# Mutating a minibinder against a DUF4625 domain-containing protein

The target is a DUF4625 domain-containing protein from Pontibacter.

Target sequence: MKKLNWLFLLLFSFAFISCEDDDDVDLDTTAPVVQIMSPTANATFAPGDQIQLRAEVTDNIGLEMIRVLVTDASGTERVVDDEDVRDFLNDNREADLDFMINLDQNAQPGAYQITVEATDEQGNTGERTVNVNVAM

Starting binder sequence: SPVEVFTARVYEEPYNPNIKDVYFHFYEPDGQSSRPRYRVPASREVTEEYVRRQIRLYAEREGYELVALEFIGEEEDYRLYRVYLRRLQ

All structures and binding changes here are computed predictions, and none has been checked by experiment.

## Mutant 1: A8V, Q32P, S33P

The starting design is the first reference. In binder strand 3, Q32 hydrogen-bonds to target R128 and rests against V130, while S33 pairs backbone to backbone with target T129. Binder A8 has no lasting target contact.

Predicted binding is greatly reduced, and the complex cannot be modelled reliably. Proline lacks a backbone NH and fits strands poorly, so two in succession probably disrupt pairing with the target.

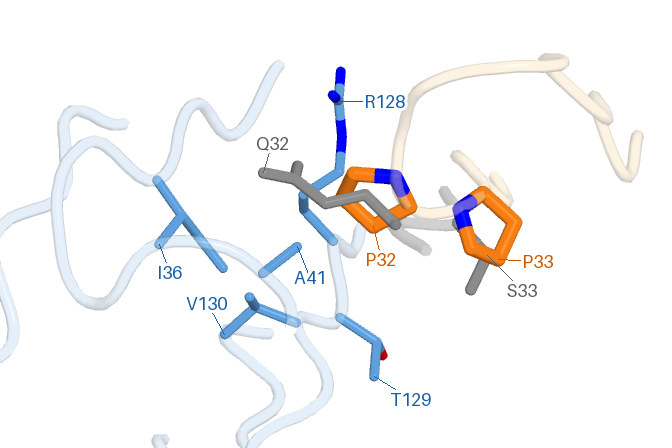
Q32P and S33P near target R128, T129 and V130, with old side chains gray, new ones orange and target residues blue. The close-ups each come from a single predicted structure, whose polar contacts are dashed; the text follows the consensus of the predictions, so the two can differ.

## Mutant 2: S34W, E62Q

Binder S34 lies against target R128. E62, in binder helix 1, forms a salt bridge with that arginine and touches target V33.

This mutant is expected to be a much weaker binder. No dependable bound structure emerges, but tryptophan may crowd R128 while glutamine removes a complementary charge.

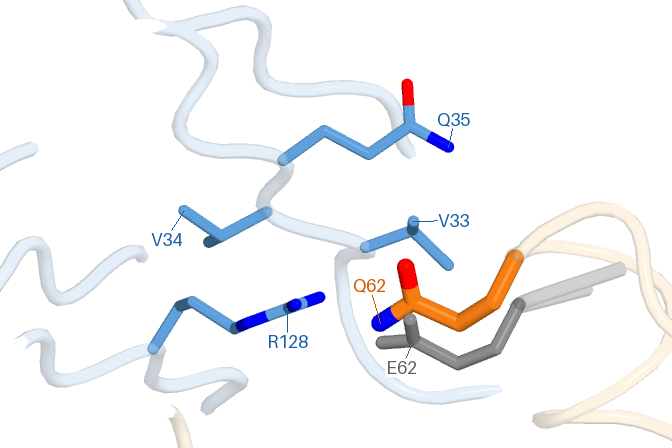
E62Q beside target V33, Q35 and R128.

## Mutant 3: Q32R, P36G

Both mutations fall in strand 3, where Q32 contacts target R128 and V130, and P36 grazes target A31, T125 and G126.

Predicted binding drops sharply, and the binder's placement becomes uncertain. The new arginine could repel target R128, and glycine could make the strand too flexible.

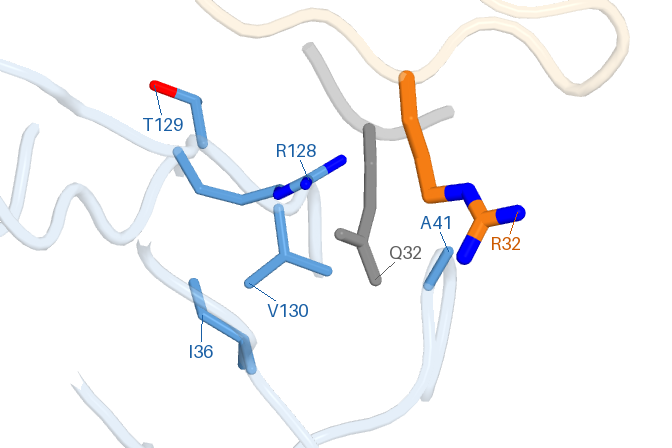
Q32R among target A41, R128 and V130.

## Mutant 4: E28S, R35A, Q54H

Binder E28, in strand 2, forms a salt bridge with target R128. R35, in strand 3, forms another with target E127 and pairs with its backbone. Q54, in the binder's helix, brushes target T29.

The result is a large reduction in predicted binding. A35 keeps the backbone pairing, H54 stays peripheral, and binder R61 gains a hydrogen bond to target T30. Both salt bridges are gone, which is the likeliest cause.

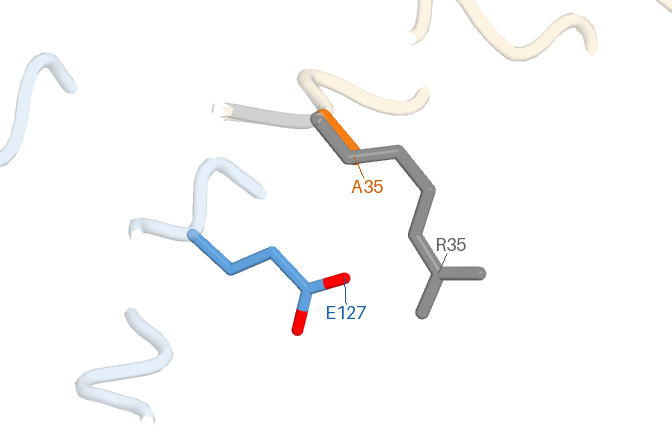
R35A beside target E127, with the old binder laid onto the new pose.

## Mutant 5: G31I, S34D

In strand 3, the backbone of G31 hydrogen-bonds to target N131, and S34 sits against target R128.

A far weaker binder is expected, with no trustworthy bound arrangement. Aspartate near arginine looks attractive, but it is a poor strand former, and isoleucine may not tolerate a backbone shape open to glycine. Either could be responsible.

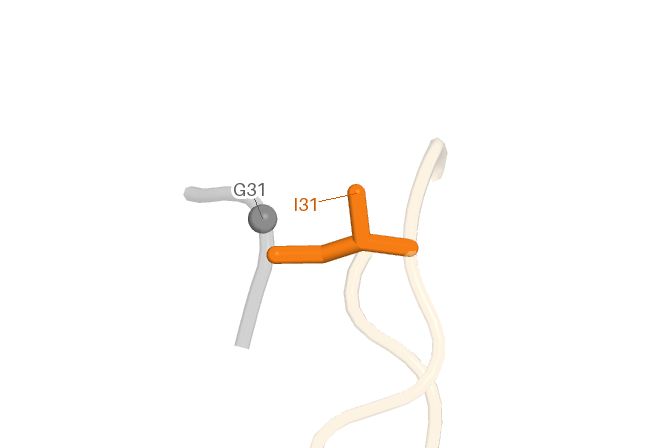
G31I, with the old binder laid onto the new pose and no target residue close enough to draw.

## Mutant 6: S33T, P36L

Binder S33 pairs with the backbone of target T129. Farther along the strand, P36 makes only glancing contact with target A31, T125 and G126.

Predicted binding is improved, and this mutant becomes the reference. T33 keeps the pairing and L36 settles against A31. Binder S34 loses its packing against target R128 but bonds to the backbone of E127, while binder Y38 bonds to target A31 and binder L57 meets target T30. Threonine favors strands, and leucine supplies a backbone NH and nonpolar surface, so both may help.

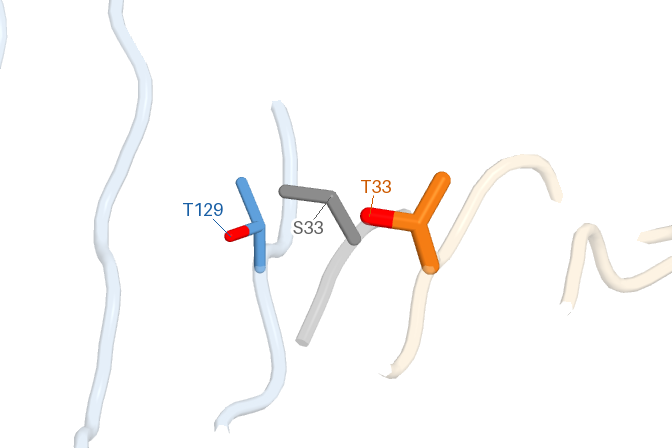
S33T opposite target T129.

## Mutant 7: Y38M, E62M

Y38, in strand 3, covers target T30 and A31 and hydrogen-bonds to the A31 backbone. Binder E62 touches target V33 and pairs its charge with R128.

The mutant is expected to be a stronger binder, and both mutations are carried forward. M38 contacts target T30, A31 and N124. M62 lies across target V33, Q35 and R128, with a backbone hydrogen bond to Q35. Binder D30 and Q32 also reach target N42 and A41, respectively. Broader packing by flexible side chains plausibly outweighs the lost salt bridge and hydrogen bonds.

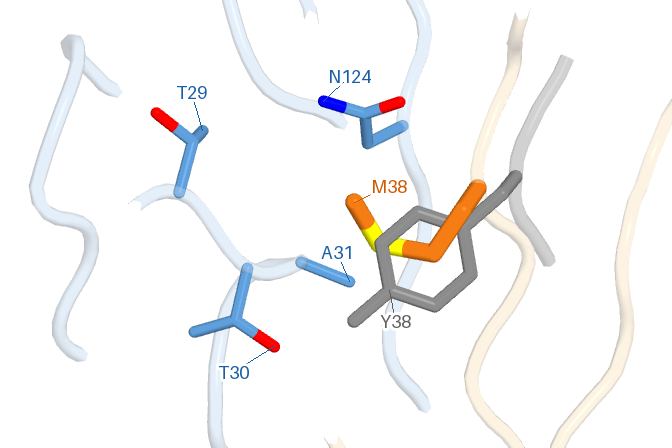
Y38M near target T30, A31 and N124.

## Mutant 8: S34Y, V40M, Y58G

In strand 3, S34 hydrogen-bonds to target R128 and V40 touches target V25. Y58, in the binder's helix, skims target V33 and R128.

Predicted binding is reduced. Y34 reaches widely, bonding to the backbone of target P32 and touching V34 and G126 through R128. However, M40 and G58 make no lasting contact, and contacts with target Q35, A41 and N42 disappear. Glycine may also destabilize the helix.

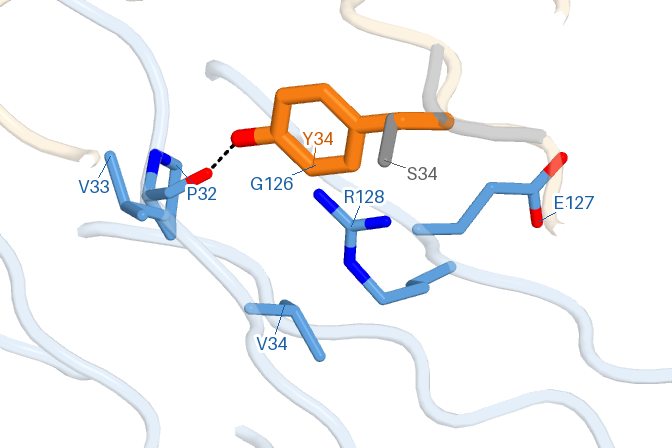
S34Y among target P32, V34, G126, E127 and R128.

## Mutant 9: R35Y, Q54Y

Binder R35 holds target E127 by backbone pairing, packing and a salt bridge. Binder Q54 lightly touches target L27, T29 and T30.

This pair is expected to make a much weaker binder. Y54 gains contact with T30 and a hydrogen bond to the target A31 backbone, and Y35 keeps everything except the salt bridge. Losing positive charge beside E127 may cost more than the new contacts repay.

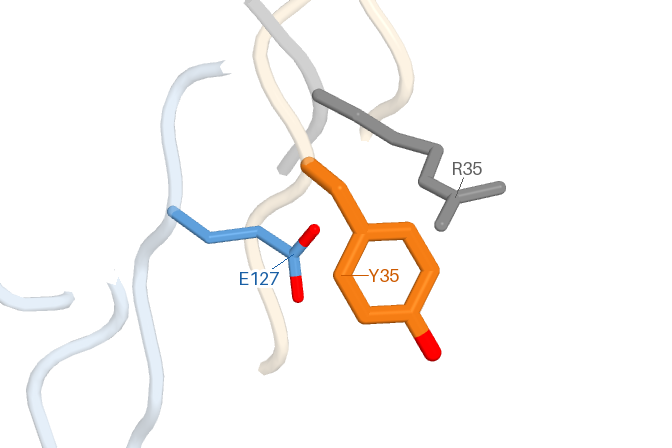
R35Y next to target E127.

## Mutant 10: Q54D, R61S

Both positions lie in the binder's helix. Q54 grazes the target loop around T29, while R61 leans on target V33 and hydrogen-bonds to A31 and T58.

A weaker binder is predicted. D54 has no lasting contact. S61 still touches V33 and makes a backbone hydrogen bond to target Q35, but serine is probably too short to replace arginine's links to A31 and T58.

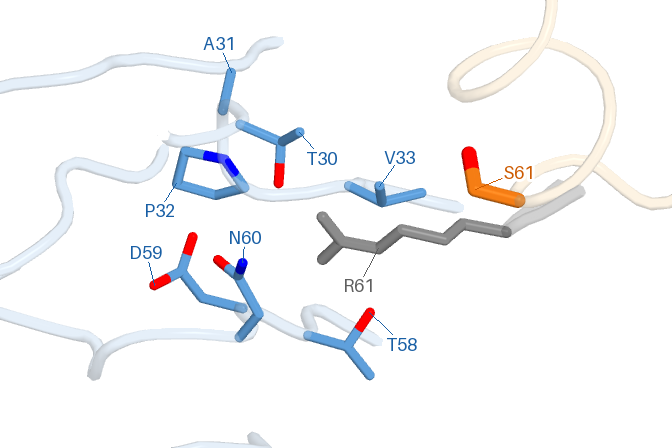
R61S near target A31, V33 and T58.

## Mutant 11: E28K, R35L

Binder E28 and R35 form salt bridges with the adjacent target residues R128 and E127, respectively.

Predicted binding is severely reduced. K28 puts a positive charge close to R128, and L35 keeps backbone pairing and packing but offers E127 no charge. Repulsion on top of lost attraction is the likely explanation.

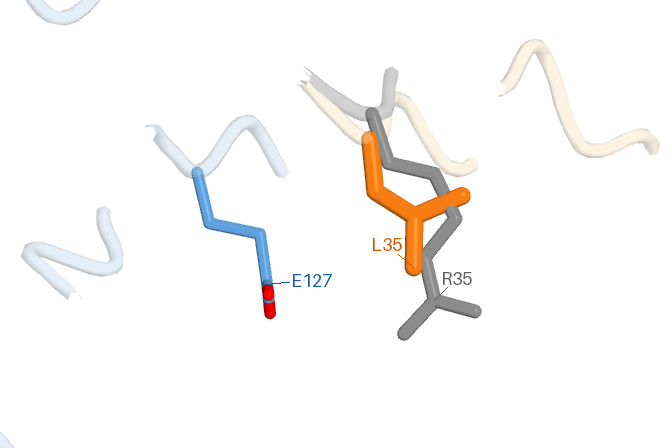
R35L alongside target E127.

## Mutant 12: D30H, R37L

D30, in a binder loop, touches target A41 and makes a backbone hydrogen bond to N42. R37, in strand 3, pairs with and rests against target T125, and bonds to the backbone of G123.

Binding is expected to be much weaker. H30 only skims its former partners, and L37 retains just the backbone pairing. The binder seems to lose anchoring near both ends of strand 3.

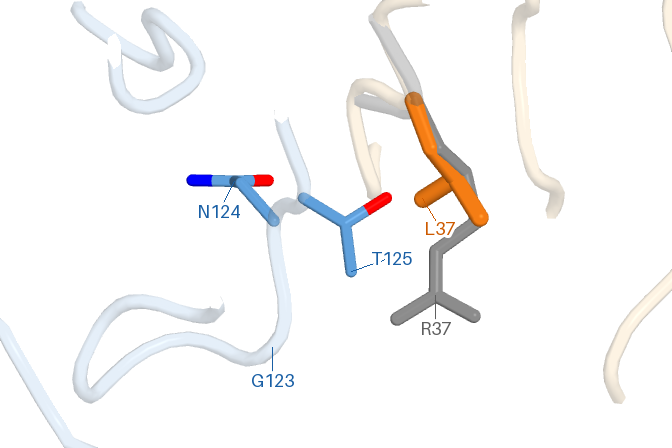
R37L by target G123, N124 and T125.

## Mutant 13: T33L, R44Y

Binder T33 pairs with target T129, and R44, in a binder loop, brushes target V25.

Predicted binding falls steeply. L33 preserves the pairing, Y44 has no lasting contact, and binder Y58 gains a hydrogen bond to target R128, so the contacts do not explain the loss. One possibility is that leucine supports the strand less well than beta-branched threonine.

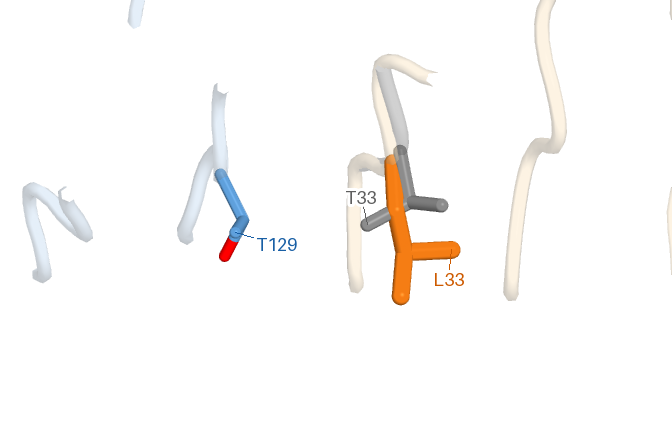
T33L across from target T129.

## Mutant 14: T33S, M62Y

Binder T33, paired with target T129, returns to serine. Binder M62 spans target V33, Q35 and R128.

The mutant is expected to be a weaker binder. S33 stays paired, and Y62 contacts target V33, V34 and Q35, bonding to the V34 backbone but leaving R128. Binder G31 gains pairing with target N131, whereas binder R61 loses its bonds to target T58. The rigid ring may shift the helix, and serine may loosen the strand.

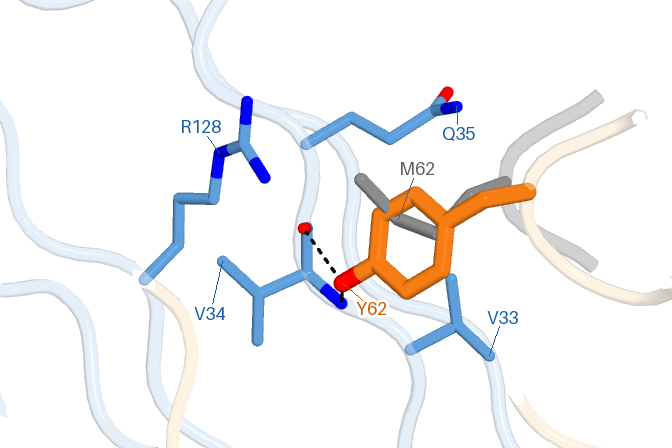
M62Y against target V33, V34, Q35 and R128.

## Mutant 15: V5I, E28D, R35K

Binder V5, in strand 1, has no lasting target contact. Binder E28 and R35 are the salt-bridge partners of target R128 and E127.

Predicted binding is improved, making this the new reference. D28 keeps the bridge to R128, and I5 remains out of contact. K35 pairs with and touches E127 but forms no salt bridge, and binder R37 loses its packing against target T125. These contacts do not account for the gain, though they suggest that a positive charge near E127 can serve without a direct bridge.

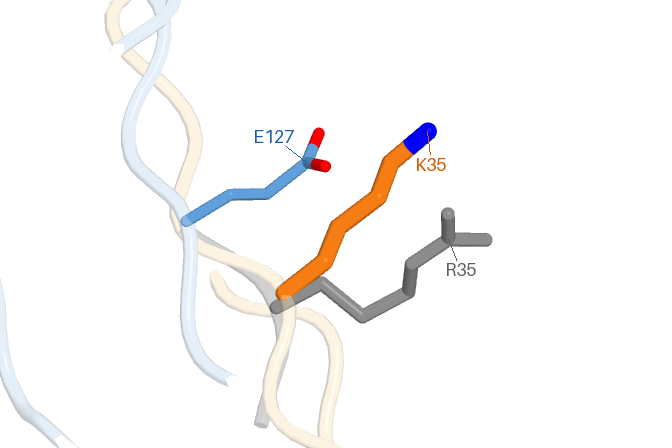
R35K beside target E127, with the old binder superimposed on the new pose.

## Mutant 16: K35N, R44M

Binder K35 lies against target E127 and pairs with its backbone, while binder R44 grazes target L27.

Here predicted binding is reduced. N35 makes the same contacts as lysine, M44 makes no lasting ones, and binder D30 leaves target A41. With the E127 contacts intact, lost charge attraction is a reasonable explanation.

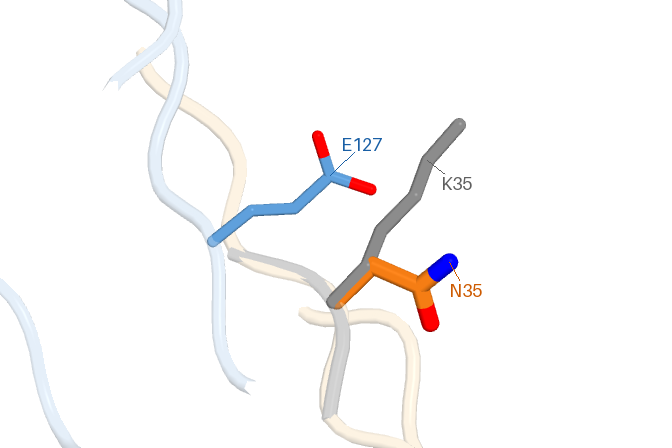
K35N facing target E127.

## Mutant 17: Q32F, S34A

Binder Q32 and S34 both hydrogen-bond to target R128. Q32 also nestles against that arginine and target A41 and V130.

A much weaker binder is expected. F32 contacts target I36, R128 and V130, while A34 makes only faint contact. Neither side chain can hydrogen-bond, and binder M62 also loses touch with R128. Nonpolar surface appears to be a poor substitute for this arginine's polar partners.

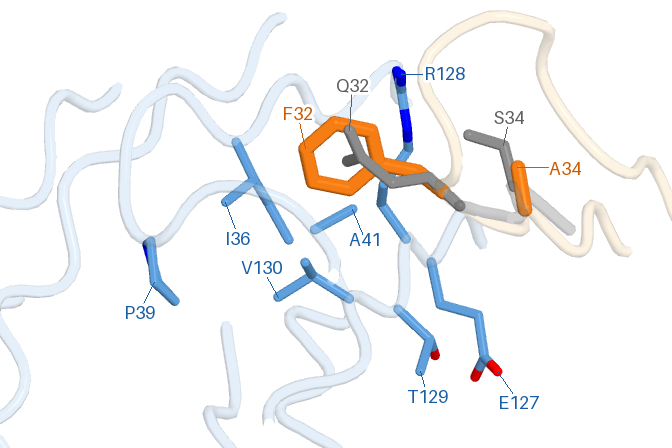
Q32F and S34A near target I36, E127, R128 and V130.

## Mutant 18: M38N, G63Q

Binder M38 covers target T30 and A31. G63, in the loop after the binder's helix, just reaches target Q35.

Predicted binding is essentially unchanged, and the reference stays. N38 touches T30 and hydrogen-bonds to the A31 backbone, perhaps offsetting the lost packing. Q63 remains marginal.

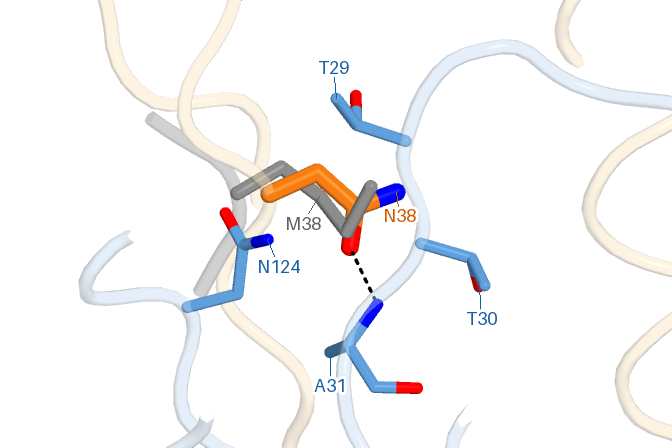
M38N beside target T30, A31 and N124.

## Mutant 19: T33L, K35Y

Binder T33 and K35 pair with the backbones of target T129 and E127, and K35 also lies against E127.

Predicted binding is greatly reduced. Both pairings survive and binder R37 regains packing against target T125, but binder D30 and M62 lose contact with target A41 and R128, respectively. As in earlier mutants, poorer strand support at 33 and lost charge at 35 are plausible causes, though neither is isolated.

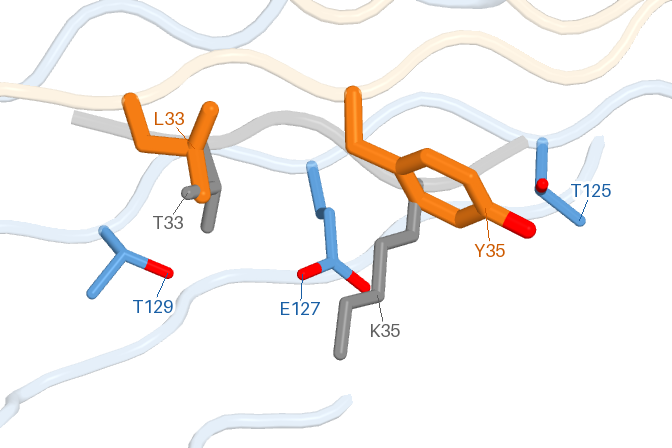
K35Y and T33L along target T125, E127 and T129.

## The final design

The best design is mutant 15, which carries V5I, E28D, S33T, R35K, P36L, Y38M and E62M. It is expected to be a far stronger binder than the starting design, and its interface is modelled with confidence.

Final binder sequence: SPVEIFTARVYEEPYNPNIKDVYFHFYDPDGQTSKLRMRVPASREVTEEYVRRQIRLYAERMGYELVALEFIGEEEDYRLYRVYLRRLQ

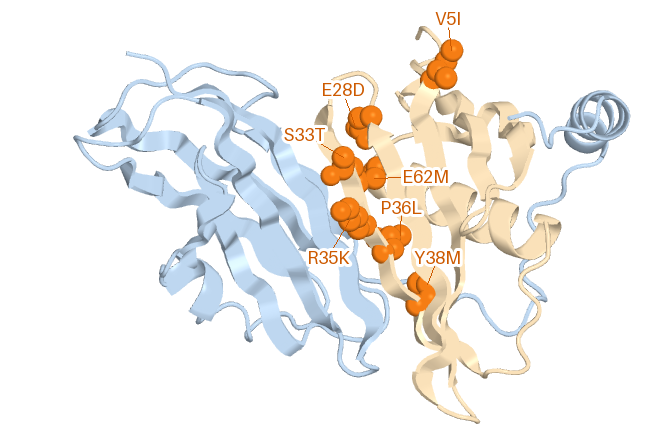
The final complex, with the target pale blue, the binder pale orange and side chains that differ from the start as orange spheres.

## What this target wants from a binder

The predictions favor a binder strand whose positions 33, 35 and 37 pair with the backbones of target T129, E127 and T125. Side chains matter even when that pairing persists: the preferred set is threonine at 33, a positive residue at 35, and arginine at 37 reaching target G123. Around target R128, they favor an acid at binder position 28 and the neutral hydrogen-bonding residues glutamine at 32 and serine at 34.

The target stretch from T30 to Q35 suits flexible nonpolar side chains, namely leucine at binder position 36 and methionine at 38 and 62, although asparagine appears tolerated at 38. From the helix, binder R61 reaches target T30 and T58, and binder R53 forms a salt bridge with the target's own D28.

The predictions disfavor prolines at binder positions 32 and 33, positive charge beside target R128, neutral residues at binder position 35, leucine at 33 or 37, large rings at 34 and a short side chain at 61. Because every mutant combines mutations, each preference for a single position remains an inference.